Substitutions at an antibody interface with ribosomal protein mL53

The starting design was an antibody Fv that sat with its light chain across the strands of the target, large ribosomal subunit protein mL53 from Malacalcyonacea, and its heavy chain against the adjoining loops. All structures and binding outcomes described here were predicted, and none was measured.

Target sequence: MAAAKGLNLRFISKIKVVFNPFQWETASAREFLRILDTQTVRDSNPKCQIHSEISNKKNDPKIEVQFADKEAMVLDTGNMKVVDILSQFNKKYKEKEQTS

Starting design: VH: QVQLQQSGAELVRPGASVTLSCKASGYPFINLDIHWVKQTPVHGLEWIGTIIPFVGIIAYNQKFKGKAILTAGKSSSTAYMELRSLTSEDSAVYYCTGEGYRAIYWGQGTLVTVSA VL: DVVMTQTPLSLPVSLGDQASISCRSSQSYEKLEFFIDRHWYLQKPGQSPNLLIYKNSNLASGVPDRFSGSGSGTDFTLKISRVEAEDLGVYFCSQELGDTVTFGGGTKLEIK

Here is the predicted structure of the unmutated complex.
């Protein structure tokens, strides 16, 4: 899939995905986690630590990212589609690639 | 078995420079974040800087900018630290550490003694 | 400018005792907890430090389960449920937040 082919973890040291499996608002976060766990994406950075957390708080779906340069990114994913999440990651990849 | 083998002890004069090495084996060097740490009785453990071969990033503790220069040889699986303009305050044990997946490995340390 | 305060400086114990060592960071932001990496090390005489606890609570390979790490916010703690002779030495905490890495001053665990 074109969006999955674009996800690259090269500049990311760790990611946490927080979702509530009983709320539809977390569907995009769950789908992102599924894409993240594909072999192609994992192989883009084998040392990237991937965590998931189940939260029973409403409106708390998020993705927390630490980059290799220690910059932090937090995405509040309750109103984001998967393509919006991937777009944010691709934007950061381009920024890090230009400064590396 | 992951090992970080550091270069041997150095006795150097003030004003000189010295380069310390840290050779990794048993783990892919490209996947290690290499940190350098200074240990003295007075200041304890101090972080000097980090080199990340996977992405080509180098970060320094502001205190050691200009004092330390970090490089890496990917083909030799070796990280290097140059210490410049040595003074007696640079006398210490210097460690390299390697952070891999959910593990941190320490080298055996290199004693640097700066003496006239 | 993060200051890491480690207590106590010296901790004399009898074998079999519980031991507790604390570190306090001068700076913490609750919503940055995921981005804070905290580790514990043991340095035995004549040796380099060795990892005990990775990221607050994860035991390093080969570390017995009598060791545990916990904490949040500014405070974090290493506990030893039953001290053995092999546990003696100097313990260090560390914290990484952003591009700042800070070590505690050390705690010497020794027999009474």
């Amino acid at each position: 899939m074109a969006a999955a082919k674009g996800l690259n973890l090269r500049f990311i040291s760790k990611i946490k995905v927080v979702f509530n499996p009983f709320q539809w608002e977390t569907a995009s976060a769950r789908e992102f986690l599924r894409i993240l766990d594909t072999q192609t994406v994992r192989d883009s950075n084998p040392k990237c630590q991937i965590h998931s957390e189940i939260s029973n708080k409403k409106n708390d779906p998020k993705i927390e990212v630490q980059f290799a340069d220690k910059e932090a990114m937090v995405l509040d994913t309750g109103n984001m589609k998967v393509v919006d999440i991937l777009s944010q990651f691709n934007k950061k990849y381009k920024e890090k690639e230009q400064t590396s | 078995q992951v090992q970080l083998q550091q270069s041997g002890a150095e006795l150097v004069r003030p004003g000189a420079s010295v380069t310390l090495s840290c050779k990794a084996s048993g783990y892919p060097f490209i996947n290690l974040d290499i940190h350098w740490v200074k240990q003295t009785p007075v200041h304890g453990l101090e972080w000097i800087g980090t080199i990340i071969p996977f992405v080509g990033i180098i970060a320094y503790n502001q205190k050691f900018k200009g004092k330390a220069i970090l490089t890496a040889g990917k083909s030799s699986s070796t990280a290097y630290m140059e210490l410049r303009s040595l003074t007696s305050e640079d006398s210490a044990v210097y460690y390299c550490t390697g952070e891999g997946y959910r593990a941190i490995y320490w080298g055996q340390g290199t004693l640097v003694t700066v003496s006239a | 400018d993060v200051v890491m305060t480690q207590t106590p400086l010296s901790l004399p114990v009898s074998l079999g005792d519980q031991a507790s060592i604390s570190c306090r960071s001068s700076q913490s932001y609750e919503k940055l907890e995921f981005f804070i990496d905290r580790h514990w090390y043991l340095q035995k005489p004549g040796q380099s430090p060795n990892l005990l606890i990775y990221k607050n609570s994860n035991l390093a390979s080969g570390v017995p389960d009598r060791f545990s790490g916990s904490g949040s916010g500014t405070d974090f703690t290493l506990k030893i449920s039953r001290v053995e002779a092999e546990d003696l030495g100097v313990y260090f905490c560390s914290q990484e937040l952003g591009d700042t890495v800070t070590f505690g001053g050390g705690t010497k665990l020794e027999i009474k």

Numbering ran sequentially along each chain, with binder residues marked heavy or light. In CDR-L1, light Phe34 lay against target Lys14, Ile15, Lys16, His51 and Glu64, while light Phe35 covered target Glu64, Val65, Gln66, Ala72 and Val74. Salt bridges joined light Asp37, light Glu96 and heavy Asp33 to target Lys14, Lys70 and Lys47, respectively, and CDR-H2 rested on the loops around target Arg10 and Asp69. Each candidate was made from, and compared with, the best design so far, termed the working design.

Modeling suggested that, upon light p.Tyr54Leu, the binder retained its affinity. This framework tyrosine had hydrogen-bonded to target Gln49, whereas leucine made no lasting contact, so the bond appeared dispensable.

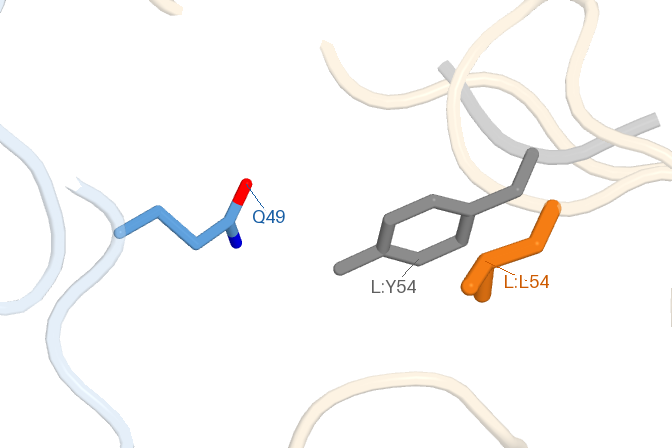
Light p.Tyr54Leu beside target Gln49, with the old side chain in gray, the new in orange and the target residue in blue. Each close-up shows one of several predicted models, with close polar atoms joined by dashes; only those that persist from model to model count as bonds in the text.

It would seem that heavy p.Gly56Asn with heavy p.Ile57Leu left predicted affinity higher. In CDR-H2, the asparagine grazed target Arg10 where glycine had no stable contact, and leucine kept the isoleucine's contact with target Asp69 but not Ala68. These small changes did not explain the gain, and neither mutation could be credited alone. Both entered the working design.

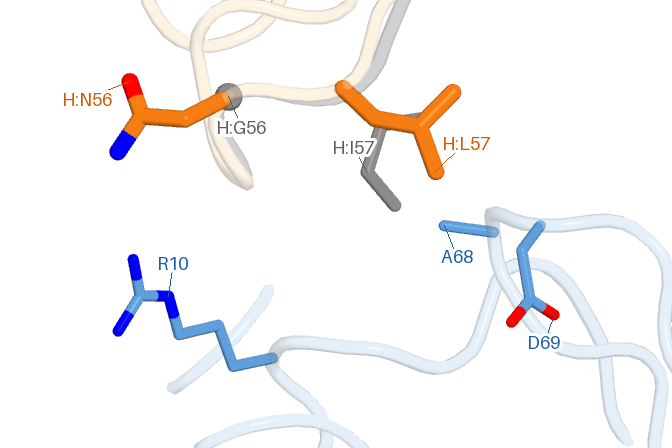
Heavy p.Gly56Asn and p.Ile57Leu with target Arg10, Ala68 and Asp69.

Light p.Asp37Trp with light p.Gly98Ser seemed to diminish predicted affinity sharply. The aspartate had paired with target Lys14 and the CDR-L3 glycine had brushed target Lys70, but the candidate could not be placed reliably. Replacing a charge partner with a bulky ring was a plausible cause, although the serine may have contributed.

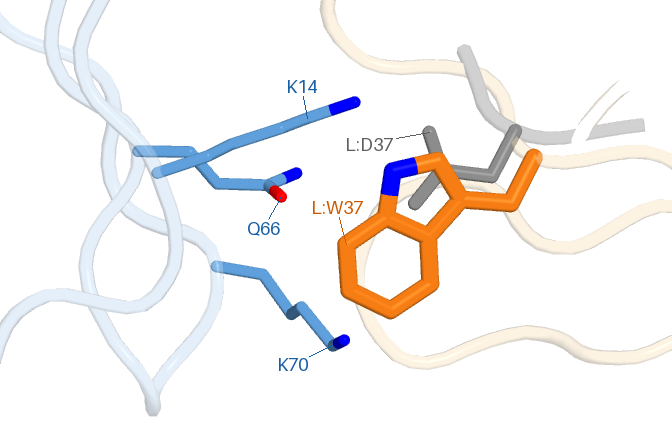
Light p.Asp37Trp with target Lys14, Gln66 and Lys70.

For heavy p.Tyr101Pro with light p.Phe34Ser, the prediction was a decline from the working design. In CDR-H3, tyrosine packing on target Lys47 gave way to a glancing proline contact with target Gln49. The small serine only skimmed target Lys16 and Glu64. The binder shifted, with light Phe35 leaving target Ala72 and Val74 to take over the backbone hydrogen bond to target Lys14. The loss of either ring could have been responsible.

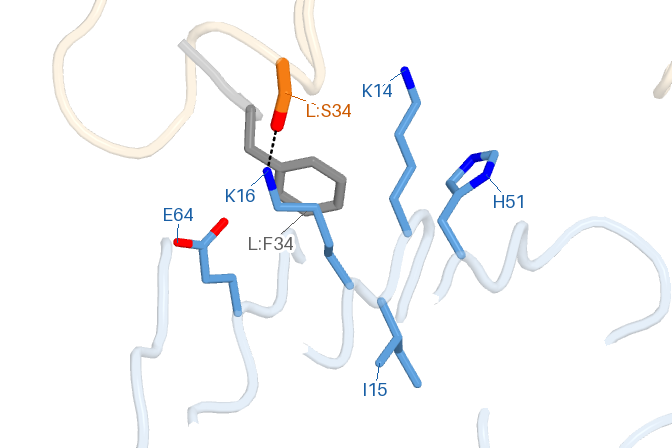
Light p.Phe34Ser with target Lys14, Ile15, Lys16, His51 and Glu64.

Modeling indicated that light p.Phe35Gln cost the binder affinity. Glutamine preserved a backbone hydrogen bond to target Gln66 and contact with Ala72, but no longer packed against Glu64, Val65, Gln66 or Val74. Neighboring light Phe34 also lost target His51. A flexible polar side chain was presumably a poor substitute for a flat ring on this partly nonpolar strand surface.

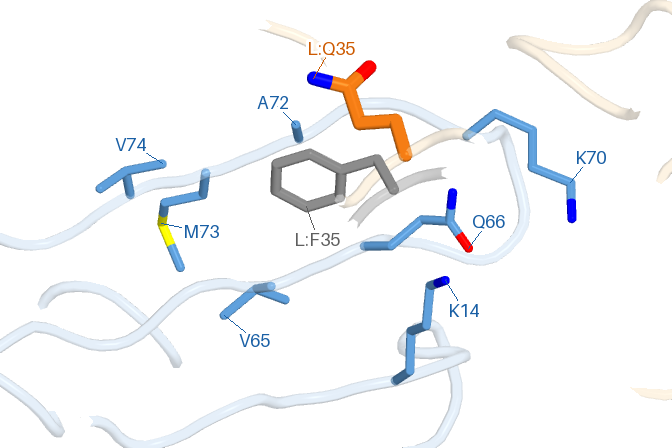
Light p.Phe35Gln with target residues including Val65, Gln66, Ala72 and Val74.

Heavy p.Arg102Gln appeared to leave computed affinity where it was. Both side chains made only marginal contact with target Gln49, suggesting that this CDR-H3 charge mattered little. The mutation was not carried forward.

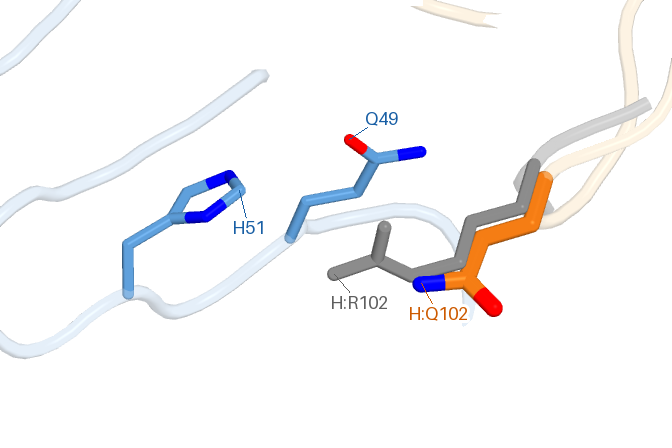
Heavy p.Arg102Gln with target Gln49 and His51.

Heavy p.Phe54Leu with light p.Ile36Ala seemed to diminish modeled affinity. Leucine stayed against target Asn45 but exchanged packing on target Arg10 for a backbone hydrogen bond. Alanine just reached target Lys14, where isoleucine had made no persistent contact. Light Phe34 lost target Glu64 and light Phe35 lost target Val74, so the isoleucine may have supported CDR-L1, though its effect could not be separated from that of the missing heavy-chain ring.

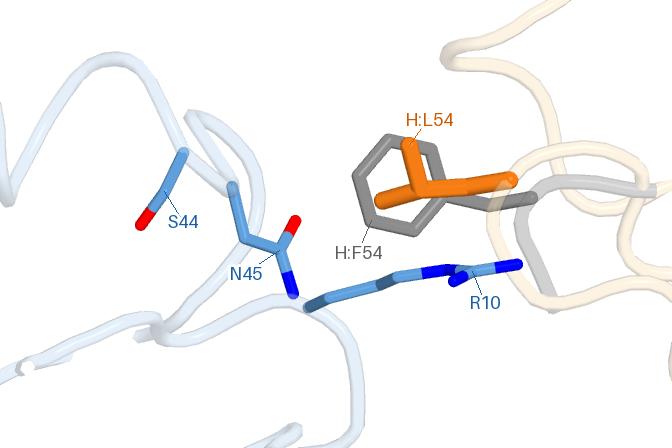
Heavy p.Phe54Leu with target Arg10, Ser44 and Asn45.

The prediction for light p.Phe34Pro with light p.Phe35Leu was a steep decline from the working design. Both rings that had spanned the target strands were removed, and no dependable binding mode emerged. Proline also restricts the backbone and lacks an amide hydrogen, which may have disturbed the hydrogen bond to target Lys14.

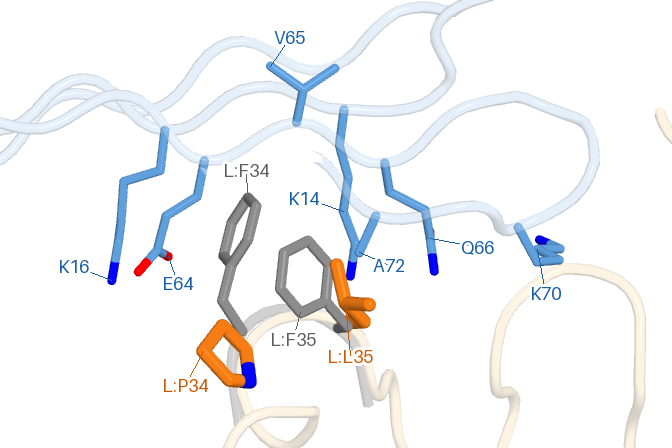
Light p.Phe34Pro and p.Phe35Leu laid onto the earlier design's pose, with target residues including Lys14, Lys16, Glu64 and Gln66.

Modeling suggested that, upon heavy p.Arg102Lys and light p.Glu96Asp, the binder lost much of its affinity. Both mutations conserved charge, yet the complex could not be modeled with confidence. Since the peripheral heavy Arg102 had tolerated glutamine, suspicion fell on light Glu96 in CDR-L3, where aspartate, one methylene shorter, might not sustain the salt bridge to target Lys70. That mutation was not tested alone.

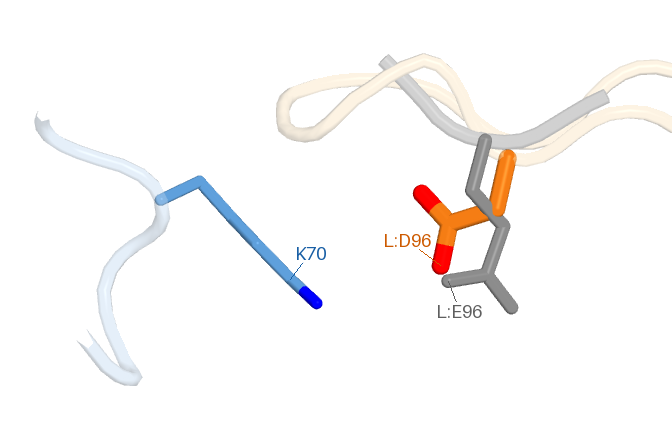
Light p.Glu96Asp with target Lys70.

It would seem that heavy p.Asn31Gly with light p.Phe34Tyr left predicted affinity lower. In CDR-H1, glycine formed a backbone hydrogen bond to target Lys47, which asparagine had only grazed. Tyrosine kept target Lys14, Lys16 and His51 but lost Ile15 and Glu64, while light Phe35 moved from target Ala72 and Val74 onto Lys14. The added hydroxyl may have unseated the aromatic pair, outweighing new heavy-chain contacts, though the glycine could not be excluded.

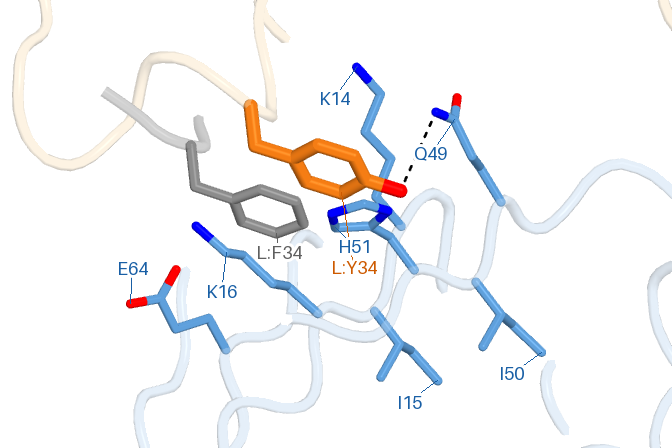
Light p.Phe34Tyr with target residues including Lys14, Ile15, Lys16, His51 and Glu64.

Heavy p.Phe54Trp with light p.Tyr54Phe seemed to leave modeled affinity intact. Tryptophan gave up target Asn45 but still lay against target Arg10 and hydrogen-bonded to its backbone. Light Phe54 and light Lys55 made no hydrogen bonds to target Gln49, again suggesting that this site contributed little. The working design was unchanged.

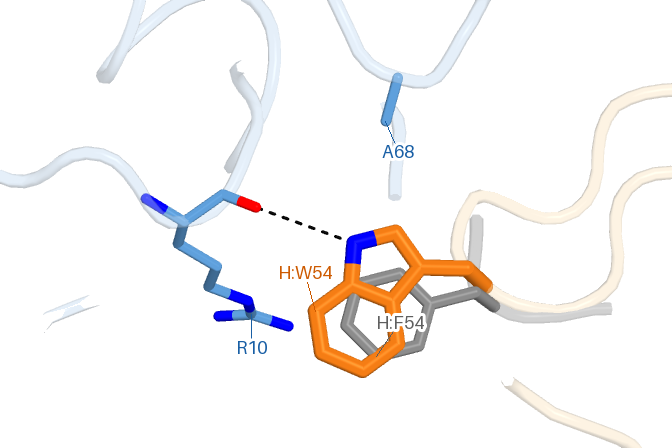
Heavy p.Phe54Trp with target Arg10 and Ala68, the old binder laid onto the new pose.

For heavy p.Val55Gln, computed affinity fell below that of the working design. This CDR-H2 valine had nestled against target Arg10 and Phe11. Glutamine instead bonded to the Arg10 backbone and, along with heavy Leu57, contacted target Ala68. The new polar bond apparently did not repay the lost nonpolar packing.

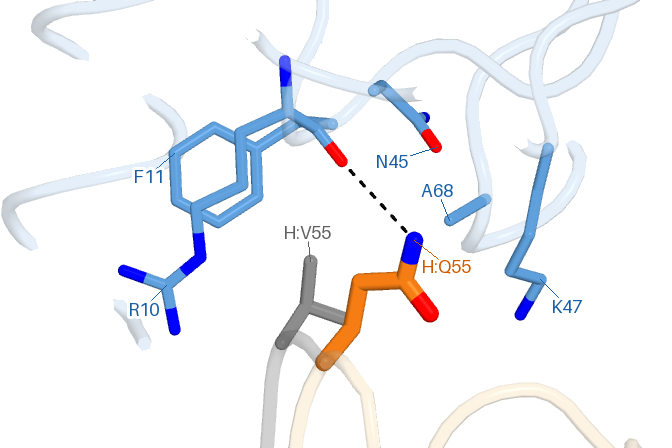
Heavy p.Val55Gln with target residues including Arg10, Phe11 and Ala68.

Modeling suggested that, upon light p.Gly98Leu and light p.Asp99Asn, the binder gained affinity. Both original CDR-L3 residues had scarcely reached target Lys70. Asparagine now packed against it, and leucine lightly touched target Gln66, Lys70 and Ala72, while light Lys55 lost its bond to target Gln49. A closer fit around the lysine may have mattered more than an additional negative charge. The two mutations, whose effects were not separated, joined the working design.

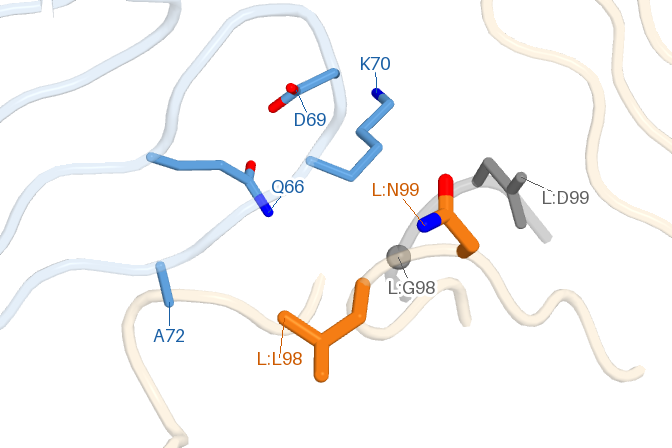
Light p.Gly98Leu and p.Asp99Asn with target Gln66, Asp69, Lys70 and Ala72.

Heavy p.Leu57Lys appeared to leave predicted affinity higher. Lysine rested on target Asp69 as leucine had, and heavy Ile52 gained contact with the same residue. A positive charge beside this acidic loop residue was plausibly favorable, although no salt bridge was seen. This candidate became the working design.

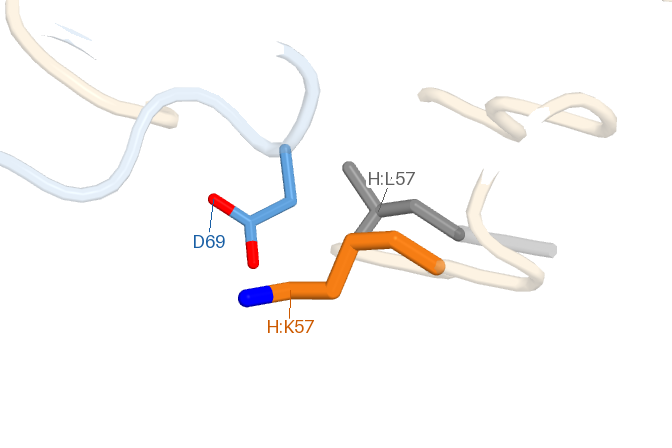
Heavy p.Leu57Lys with target Asp69.

Light p.Phe34Leu seemed to diminish computed affinity severely. Phenylalanine had covered target Lys14, Ile15, Lys16, His51 and Glu64, and with leucine the binder found no reliable position. As a single mutation, this suggested that hydrophobicity alone was insufficient and that the site required the breadth and flatness of the ring.

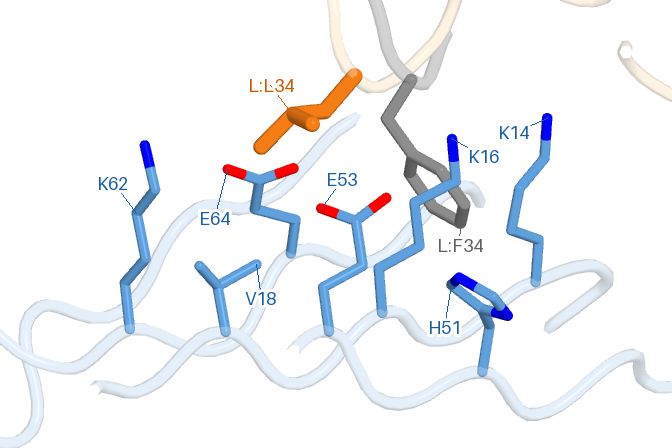
Light p.Phe34Leu with target residues including Lys14, Lys16, His51 and Glu64.

For heavy p.Val55Asn with light p.Phe35Tyr, the prediction was a large decline from the working design. The valine had by then packed against target Phe11, Ala68 and Asp69, and the phenylalanine against the strands bearing target Val65 and Val74. No trustworthy complex was obtained. Both mutations added polarity where glutamine had already been unfavorable, so either could have contributed.

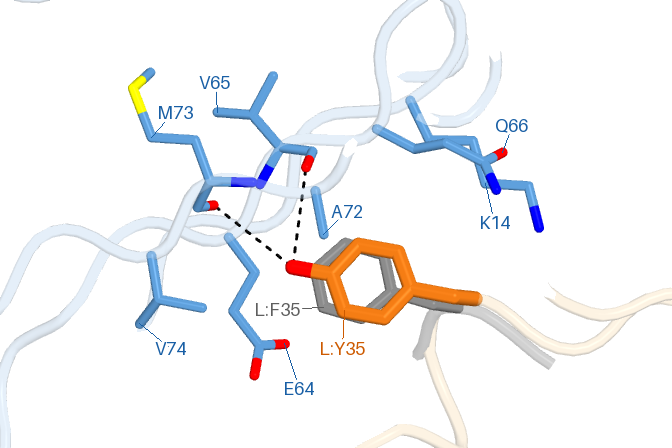
Light p.Phe35Tyr with target residues including Glu64, Val65, Gln66, Ala72 and Val74.

The best design overall carried heavy p.Gly56Asn and p.Ile57Lys with light p.Gly98Leu and p.Asp99Asn. It ranked far above the start in predicted binding, and its interface was modeled with confidence.

Final design: VH: QVQLQQSGAELVRPGASVTLSCKASGYPFINLDIHWVKQTPVHGLEWIGTIIPFVNKIAYNQKFKGKAILTAGKSSSTAYMELRSLTSEDSAVYYCTGEGYRAIYWGQGTLVTVSA VL: DVVMTQTPLSLPVSLGDQASISCRSSQSYEKLEFFIDRHWYLQKPGQSPNLLIYKNSNLASGVPDRFSGSGSGTDFTLKISRVEAEDLGVYFCSQELLNTVTFGGGTKLEIK

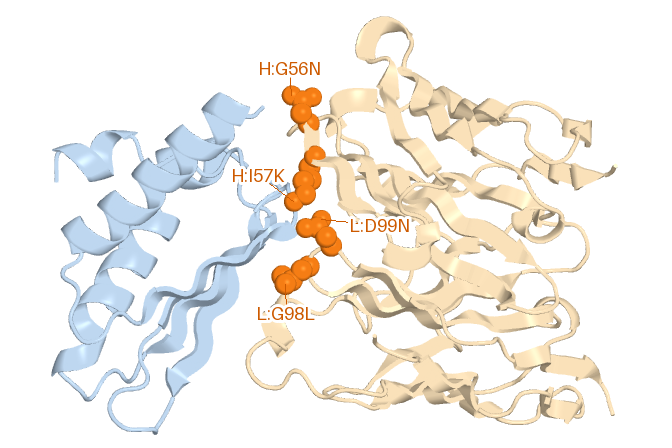
The final complex, with the target in pale blue, the binder in pale orange and side chains differing from the start as orange spheres.

Taken together, the predictions favored phenylalanine at both light 34 and light 35, spread over the target strands, flanked by light Asp37 and light Glu96 as acidic partners for target Lys14 and Lys70. In the final model, target Lys70 also met light Asn99 and heavy Asp33, while heavy Tyr27 and Tyr101 engaged target Lys47. Against the target loops, the preferred residues were an aromatic at heavy 54, nonpolar valine at heavy 55, and lysine at heavy 57 beside target Asp69, accompanied by heavy Asn56. In CDR-L3, light Leu98 and Asn99 were favored as a pair.

The predictions argued against shrinking either CDR-L1 ring or adding a hydroxyl to it, placing a polar amide at heavy 55, and removing or shortening the light-chain acids that formed salt bridges, although several of these cautions rested on paired mutations. Light 54 accepted leucine or phenylalanine and heavy 102 accepted glutamine, suggesting that the edge of the interface near target Gln49 offered the most freedom.